Variants of a Nanobody Designed Against a Streptococcal Rgg Protein

The target was the HTH-type transcriptional regulator Rgg C-terminal domain-containing protein from Streptococcus.

Target sequence: MNTKTISLLYRAVINKTRHFLKTDMGTHRVIPLYLFNLELLLKNNLLDSAQFFIDDLENLLTRQGYYFEKNYLLFLKGIYLIKTNQVELGKKECSKAMRICKEYNDSDTIEKLSKTFKSDFVI

Starting nanobody, numbered sequentially along the chain: EVQLVESGGGLVQPGRSLTLSCAASGFDVRFTYMGWYRQAPGKQRELVAAIIFSSTQYADSVKGRFTISRDNAKNSIYLQMNSLRPEDTALYYCAARIDRLSNELYWGQGTQVTVSS

Folding the sequences together gives this model.
């Protein structure tokens, strides 16, 4: 998937979702979509676009009750840091996220993220 | 034009607290790896603390005593220094990694912190 196609997807996501962010219920529905798009951008090394989703998600996830989503973001942020020459900090964040997954016995998330990003981070 | 302006240094007694500020211009602190480094006389410059997004990094010697933070509205970062010790005496520099594909840091001019009884 080329850079132009990913940029158009990012813009479409923002345009479709901005009014949902006016309510807590709308925000709850948007967070998974933003995480999915961040993961896609990181897989395709579209780092300039990825930084905006990281910032948006960190702001949205200051809310209570989003423990899984905060941890998922923690791992994806770690991948971003590894890919942007902050390797030691990125490894720290990825390792923390995986430790939390293990504490909750979330083997599905561990398997998915390990497989998706094994060229960037190995447990 | 990129600028980093440190402030808040001074002379304090051991055990006291001090807050350093770094006002940035020419780039957005929200997306930029930024940090505080220090250099004591005759020593090499060392990382004290760094921040990008909500991720932070601290030297072992300051963990639990110092806190780095960012204020996006003021385009600034801060270093809250608690329980100061004489060995914290140094010239403190704000630094930013403007090009995230480069290892190079852009440096401020520094602000002196002196901890003396």
């Amino acid at each position: 998937m080329n850079t132009k196609t990913i940029s158009l997807l990012y813009r479409a996501v923002i345009n479709k979702t901005r009014h949902f962010l006016k309510t807590d219920m709308g925000t709850h529905r948007v967070i998974p979509l933003y995480l999915f798009n961040l993961e896609l951008l990181l897989k395709n090394n579209l780092l300039d676009s990825a930084q905006f989703f990281i910032d948006d998600l960190e702001n949205l996830l200051t809310r209570q009750g989003y423990y899984f989503e905060k941890n998922y973001l923690l791992f994806l942020k770690g991948i971003y840091l590894i890919k942007t020459n902050q390797v030691e900090l990125g490894k720290k964040e990825c390792s923390k996220a995986m430790r939390i997954c293990k504490e909750y016995n979330d083997s599905d998330t561990i398997e998915k993220l390990s497989k998706t990003f094994k060229s960037d981070f190995v447990i | 034009e990129v600028q980093l302006v440190e402030s808040g240094g001074g002379l304090v007694q051991p055990g006291r607290s001090l807050t350093l500020s770094c006002a940035a211009s020419g780039f957005d602190v929200r997306f930029t790896y930024m940090g505080w480094y220090r250099q004591a006389p005759g020593k090499q410059r060392e990382l004290v603390a760094a921040i990008i997004f909500s991720s932070t990094q601290y030297a072992d010697s300051v963990k639990g005593r110092f806190t780095i933070s960012r204020d996006n509205a003021k385009n600034s970062i801060y270093l809250q220094m608690n329980s100061l010790r004489p060995e914290d005496t140094a010239l403190y520099y704000c630094a930013a990694r403007i090009d995230r594909l480069s290892n190079e840091l852009y440096w401020g001019q520094g602000t002196q912190v002196t901890v003396s009884s």

All structures and binding effects were computed rather than measured.

1. The edit S55T was made to the binder, and the predicted outcome was an improvement in binding over the starting design. In CDR2, S55 had hydrogen-bonded to the target's K77 and E93 and rested against its L89. Threonine preserved these contacts and also packed against E93, while the binder's R100 gained a hydrogen bond to the target's Q51. The extra methyl group probably tightened the fit without sacrificing the hydroxyl. This design became the incumbent.

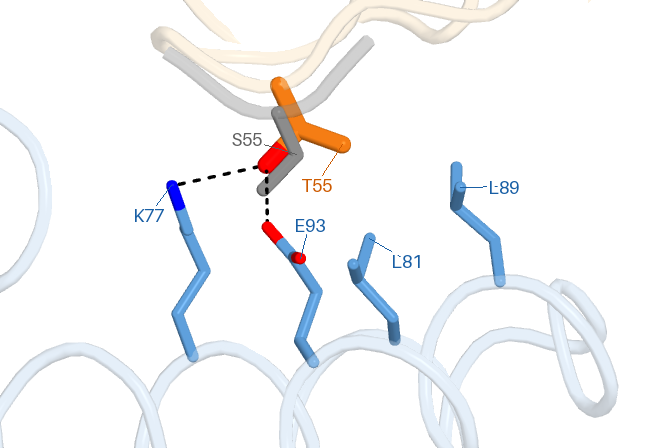
The S55T edit beside target K77, L81, L89 and E93, with the old side chain in gray, the new one in orange and target residues in blue. These views use one predicted model apiece and draw its polar contacts as dashes; the discussion ignores those that don't recur across predictions.

2. In silico, F53Y+S54D lowered affinity far below that of the incumbent. In the binder's CDR2, F53 had packed against target Q51, I54, K77 and Y80, and S54 had hydrogen-bonded to target E58 and K77. The variant could not be placed reliably. An added ring hydroxyl or a carboxylate near E58 might have been responsible, but this design did not separate the two.

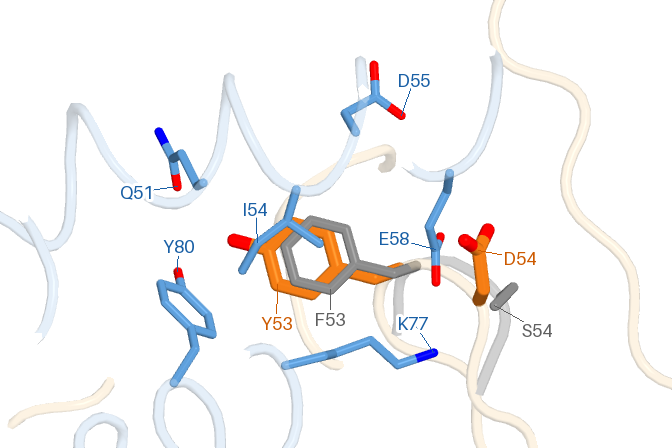
F53Y+S54D laid onto the incumbent's pose, with target Q51, I54, E58, K77 and Y80.

3. The variant carrying R30P was predicted to be strongly destabilizing for binding. R30, in CDR1, had formed a salt bridge with the target's D55, whereas proline made no persistent contact. Loss of the charge pair was the simplest explanation, although proline may also have constrained the loop backbone unfavorably.

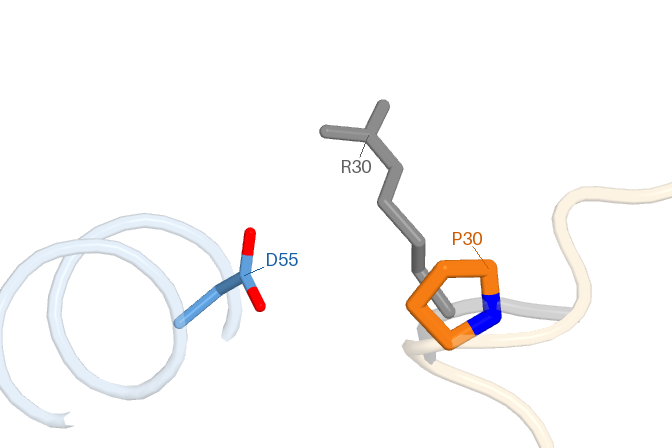
The R30P edit beside target D55.

4. The binder was changed by R97Q+R100K, and an enhancement of modelled binding followed. In CDR3, R97 had lain against the target's N85 and hydrogen-bonded to its backbone; glutamine bonded instead to the target's Q86 and the backbone of T84. At position 100, lysine gave up arginine's salt bridge with target D48, retained the hydrogen bond to Q51 and the packing against T84, and bonded through its own backbone to N85. The smaller side chains may have settled more easily against this polar surface, though neither edit could be credited alone. Both were carried forward in the new incumbent.

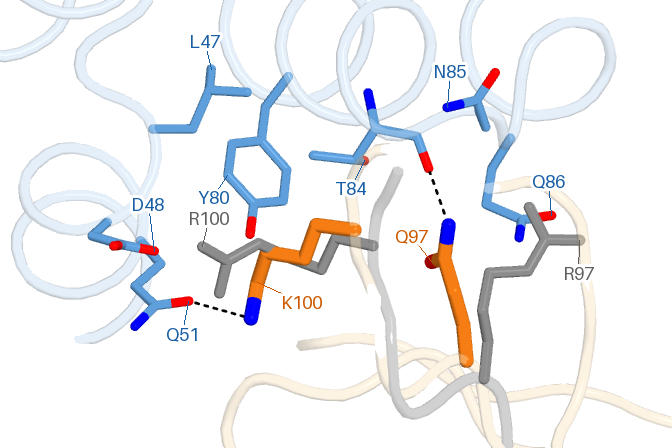
R97Q+R100K with target D48, Q51, T84, N85 and Q86.

5. Binding was examined for the T55Y+Q57M variant, and the computed result was a large loss relative to the incumbent. The binder's T55 had hydrogen-bonded to target K77 and E93, and both it and its CDR2 neighbor Q57 had touched target L89. No dependable complex emerged. Tyrosine may have been too long to place its hydroxyl where serine and threonine could, but the share due to methionine remained unknown.

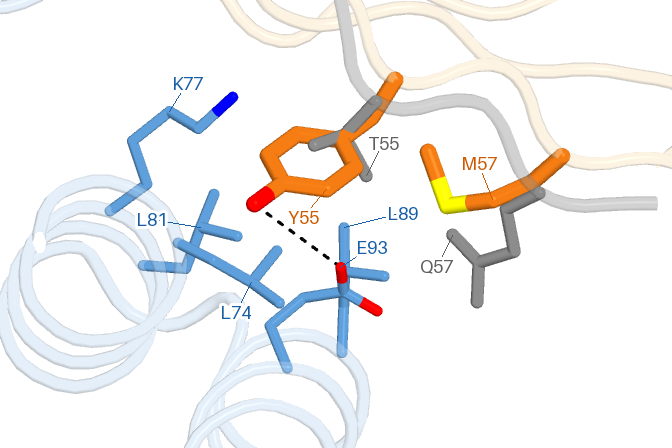
T55Y+Q57M with target L74, K77, L81, L89 and E93.

6. For F53S, the predicted consequence was that binding worsened greatly. The binder lost the ring that had rested on the target's Q51, I54, K77 and Y80, and its position became uncertain. Since serine could cover little of that helical surface, this single edit suggested that the phenyl ring served as an anchor.

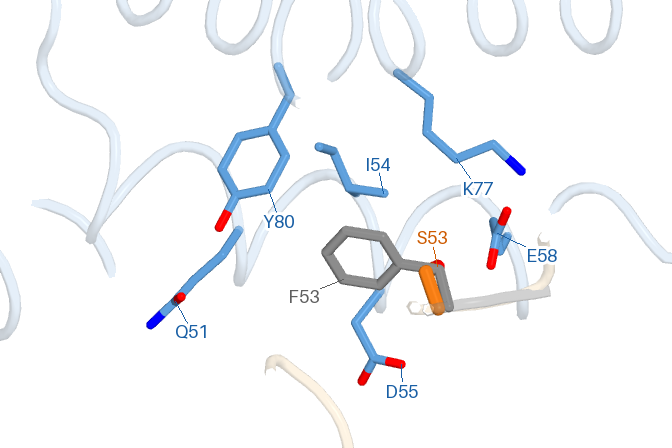
F53S superimposed on the incumbent's pose, with target Q51, I54, K77 and Y80.

7. The edits F53E+S54K were made together, and the outcome was a decline in predicted binding. The binder adopted a different pose, in which its E53 lay against target G65 and Y67, hydrogen-bonded to the backbones of Y66 and Y67, and approached the like-charged E69. Its K54 only grazed target Q64, in place of serine's bonds to E58 and K77. The new contacts apparently did not make up for those lost.

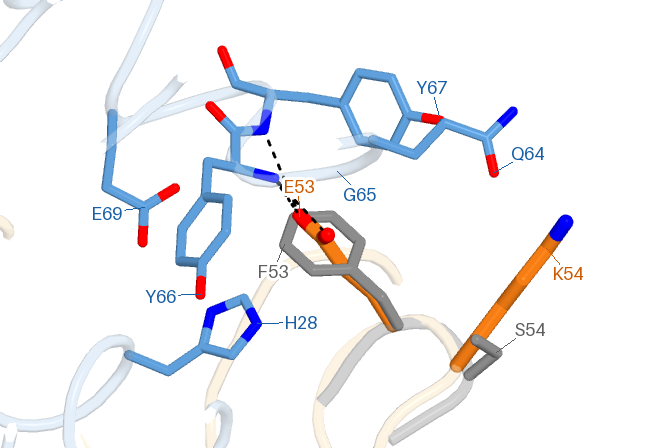
F53E+S54K with the old binder laid onto the new pose, near target Q64, G65, Y66, Y67 and E69.

8. By calculation, S54Y was expected to lower affinity sharply. The binder's S54 had engaged target E58 through both backbone and side chain, and had also bonded to K77. With tyrosine, no trustworthy pose was found. A hydroxyl was still present, but at the end of a bulky ring it probably could not reach the same partners.

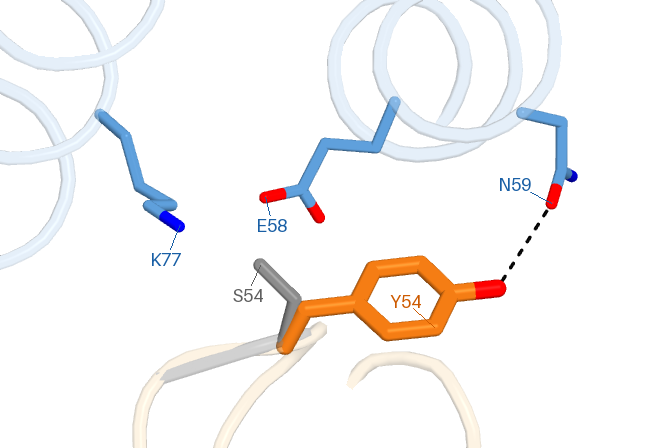
The S54Y edit beside target E58, N59 and K77.

9. For the variant S54Y+L101W, the computed verdict was a severe destabilization of binding. Besides replacing the serine that bonded to target E58 and K77, this design enlarged CDR3 residue L101, whose backbone had bonded to target N85. The arrangement of the complex was uncertain. Because S54Y alone had already produced a large predicted loss, little could be inferred about the tryptophan.

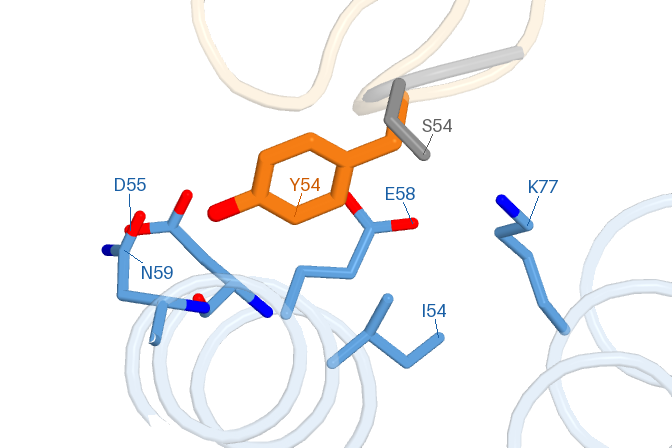
The S54Y edit of this pair laid onto the incumbent's pose, with target I54, D55, E58, N59 and K77.

10. The binder was altered by S54W, and a major impairment of predicted binding followed. Serine's hydrogen bonds to target E58 and K77 gave way to a poorly defined interface. Tryptophan is large and has no hydroxyl, so the result, like that for tyrosine, pointed to a site with little spare room.

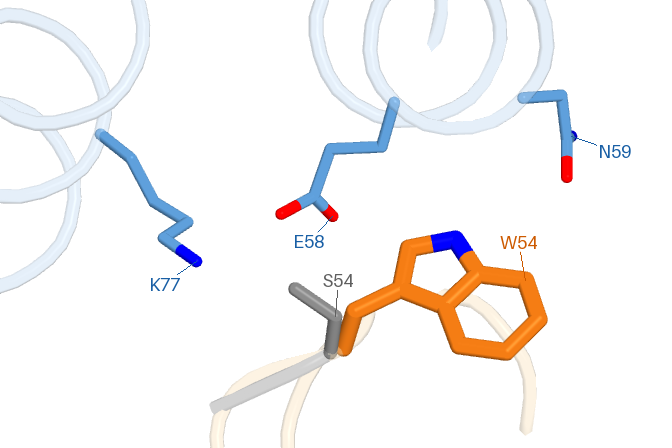
The S54W edit beside target E58, N59 and K77.

11. When binding was modelled for the N103D variant, the result was a loss relative to the incumbent. This CDR3 position only brushed the target's N85, whether it held asparagine or aspartate. The contacts did not explain the decline, although the added negative charge may have affected the loop or its surroundings.

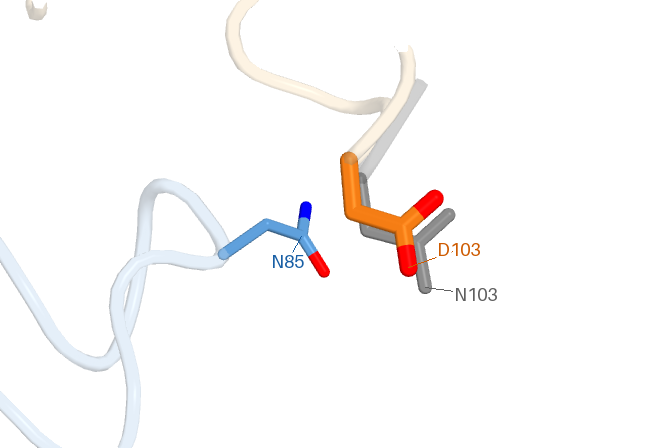
The N103D edit beside target N85.

12. With F53N+S102E, computed binding worsened considerably. A small polar amide replaced the binder's ring against target Q51, I54, K77 and Y80, and a carboxylate was introduced at a CDR3 position that had scarcely reached target N85. No reliable placement resulted. Loss of the ring was a plausible cause, given F53S, but a contribution from S102E could not be excluded.

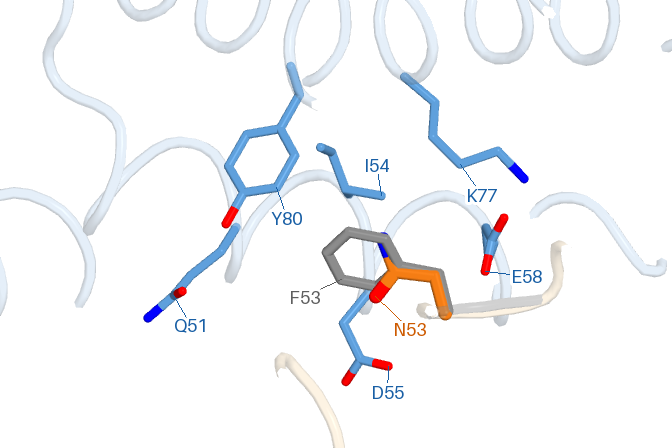
F53N overlaid on the incumbent's pose, with target Q51, I54, K77 and Y80.

13. The edit S54A was introduced, and the predicted outcome for binding was a decline. Alanine kept the backbone hydrogen bond to target E58 but lost the side-chain bonds to E58 and K77. The penalty was milder than with tyrosine or tryptophan, suggesting that small size preserved the fit while serine's hydroxyl supplied an additional benefit.

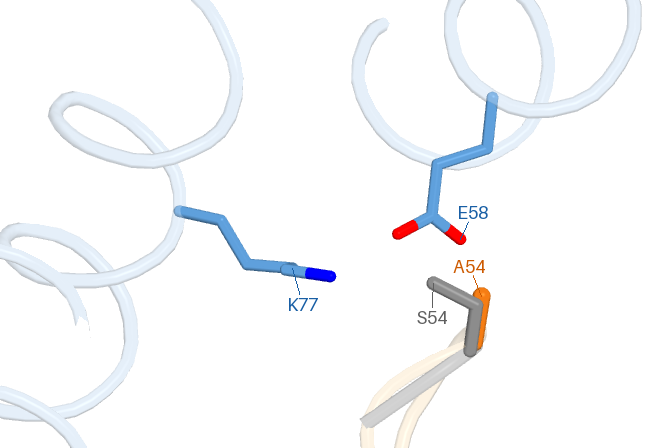
The S54A edit beside target E58 and K77.

14. In silico, F53E alone lowered affinity for the target. As in design 7, the binder shifted: its residue 53 left target Q51, I54, K77 and Y80 to pack against G65 and Y67 and bond to the backbones of Y66 and Y67, close to the negative charge of E69. F53E was thus sufficient to change the modelled pose, probably because a carboxylate was ill suited to the surface that the ring had covered.

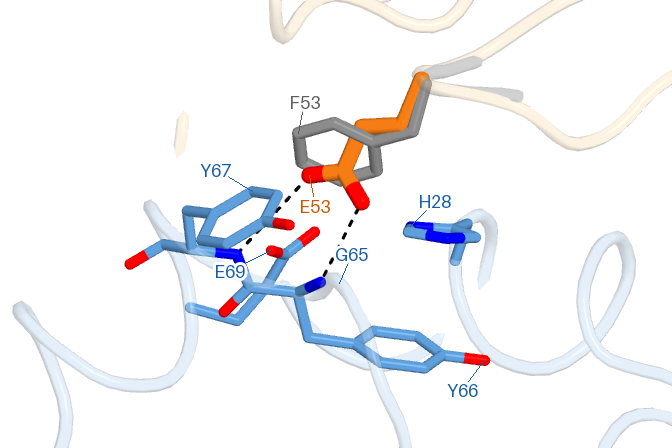
F53E with the old binder laid onto the new pose, near target G65, Y66, Y67 and E69.

15. The variant bearing K100A was predicted to be highly destabilizing for binding. The binder's K100 had hydrogen-bonded to target Q51, lain along T84 and bonded through its backbone to N85. With alanine, the binder had no well-defined position. Since arginine and lysine had both supported an interface, a long side chain able to donate a hydrogen bond appeared important, and positive charge may also have mattered.

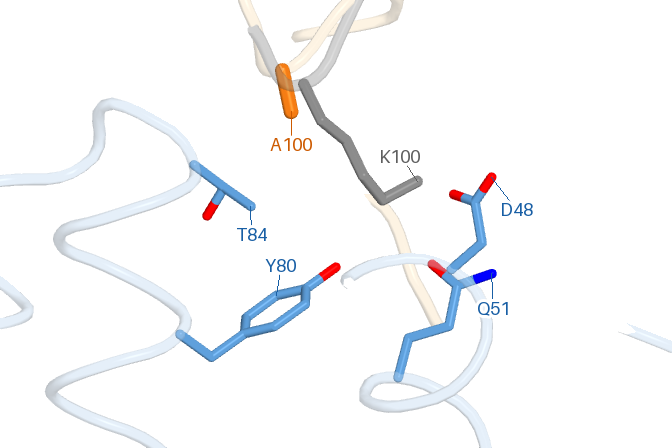
K100A laid onto the incumbent's pose, with target D48, Q51, Y80 and T84.

16. The binder was changed by S54D alone, and what followed was a large impairment of modelled binding. Where serine had bonded to target E58 and K77, no contacts could be assigned with confidence. Aspartate might in principle have paired with K77, but repulsion from E58 and its greater size probably outweighed this. The edit could by itself have accounted for the loss in design 2, leaving the effect of F53Y unresolved.

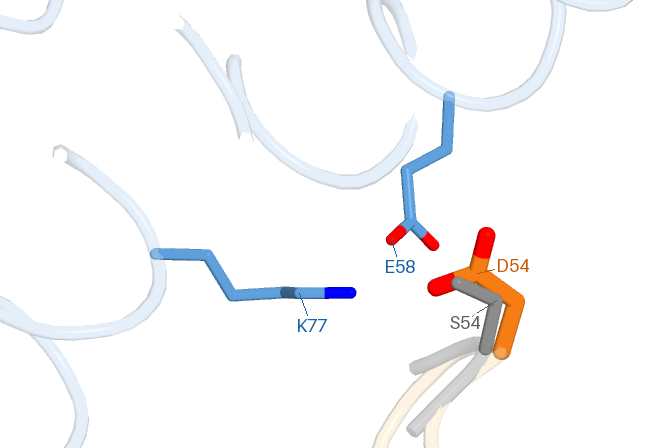
S54D superimposed on the incumbent's pose, with target E58 and K77.

17. Binding was assessed for Y33M+F53R, and the prediction was a heavy loss against the incumbent. The binder gave up both the CDR1 ring that had rested on target Q86 and L89 and the CDR2 ring that had covered Q51, I54, K77 and Y80. No convincing pose remained. Arginine near the target's K77 may have been unfavorable, though neither edit was tested alone.

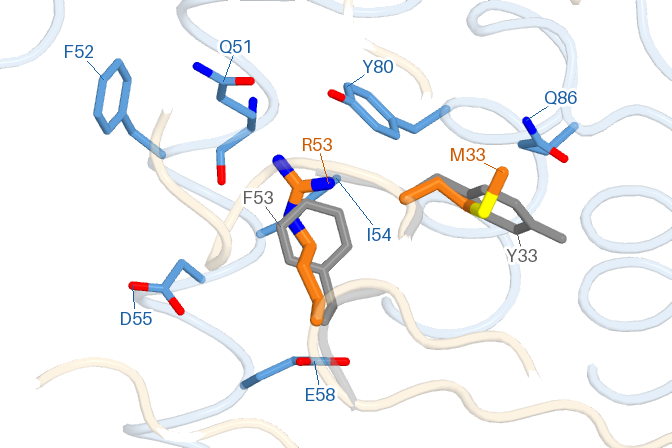
Y33M+F53R laid onto the incumbent's pose, with target Q51, I54, Y80 and Q86.

18. For L101R, the computed consequence was that binding improved. Arginine made the same backbone hydrogen bond to target N85 as leucine had. Elsewhere, the binder's R30 gained packing against target D55, and its Q97 against target Q86. Contacts at position 101 therefore did not explain the gain, which may have reflected a subtle settling of the loops. This design became the incumbent.

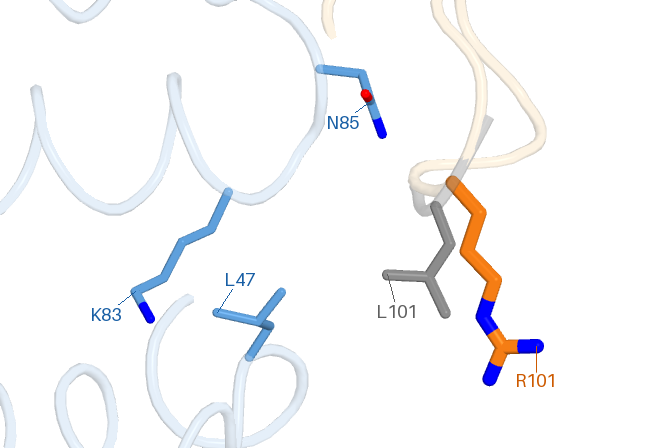
The L101R edit beside target L47, K83 and N85.

19. The edit S102Y was made, and the predicted outcome was essentially no change in binding. Tyrosine, like serine, made only glancing contact with target N85. This CDR3 position seemed to have room for a ring but to offer it no useful partner, and the incumbent was retained.

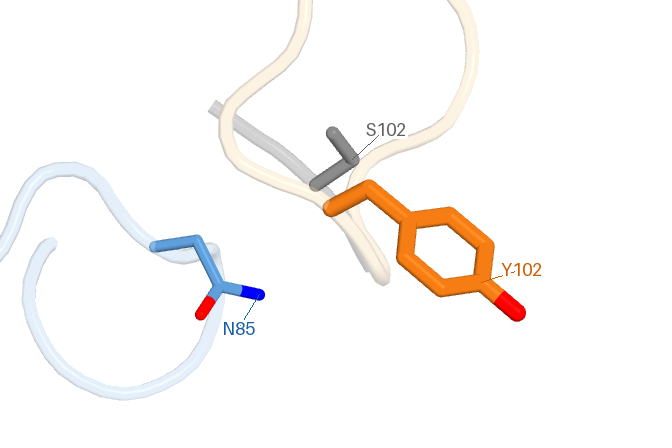
The S102Y edit beside target N85.

The best of the series was design 18, which carried S55T+R97Q+R100K+L101R. It was predicted to bind far better than the starting nanobody, and its interface was modelled with confidence.

Its sequence was: EVQLVESGGGLVQPGRSLTLSCAASGFDVRFTYMGWYRQAPGKQRELVAAIIFSTTQYADSVKGRFTISRDNAKNSIYLQMNSLRPEDTALYYCAAQIDKRSNELYWGQGTQVTVSS

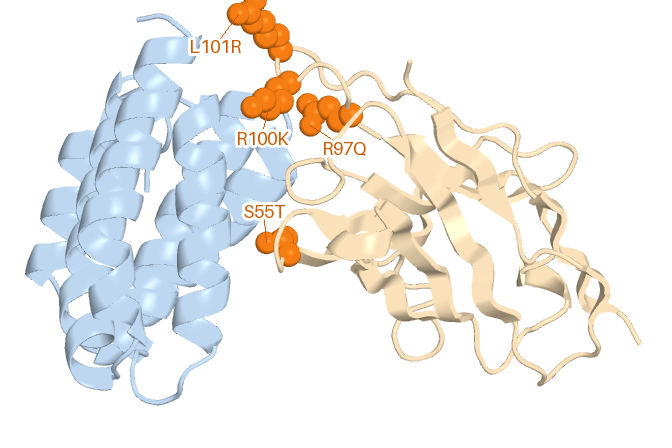
The whole final complex, with the target in pale blue, the binder in pale orange and the side chains that differ from the start as orange spheres.

Taken together, the predictions favored a closely fitted CDR2 against the target's helices. This meant phenylalanine at binder position 53 to cover target Q51, I54, K77 and Y80, serine at 54 to bond with target E58 and K77, and threonine at 55 to engage target K77, L89 and E93. In CDR1 they favored arginine at 30, paired with target D55. The binder's F31, Y33, I52 and Q57 supplied further packing, although none was varied on its own.

In CDR3, the preference was for polar residues facing the target's T84, N85 and Q86: glutamine at 97 together with lysine at 100, which also reached target Q51, and arginine at 101, which bonded through its backbone. Position 102 tolerated either serine or tyrosine. The predictions argued against proline at binder position 30, small polar or acidic replacements for the ring at 53, bulk, negative charge or loss of the hydroxyl at 54, truncation to alanine at 100, and aspartate at 103.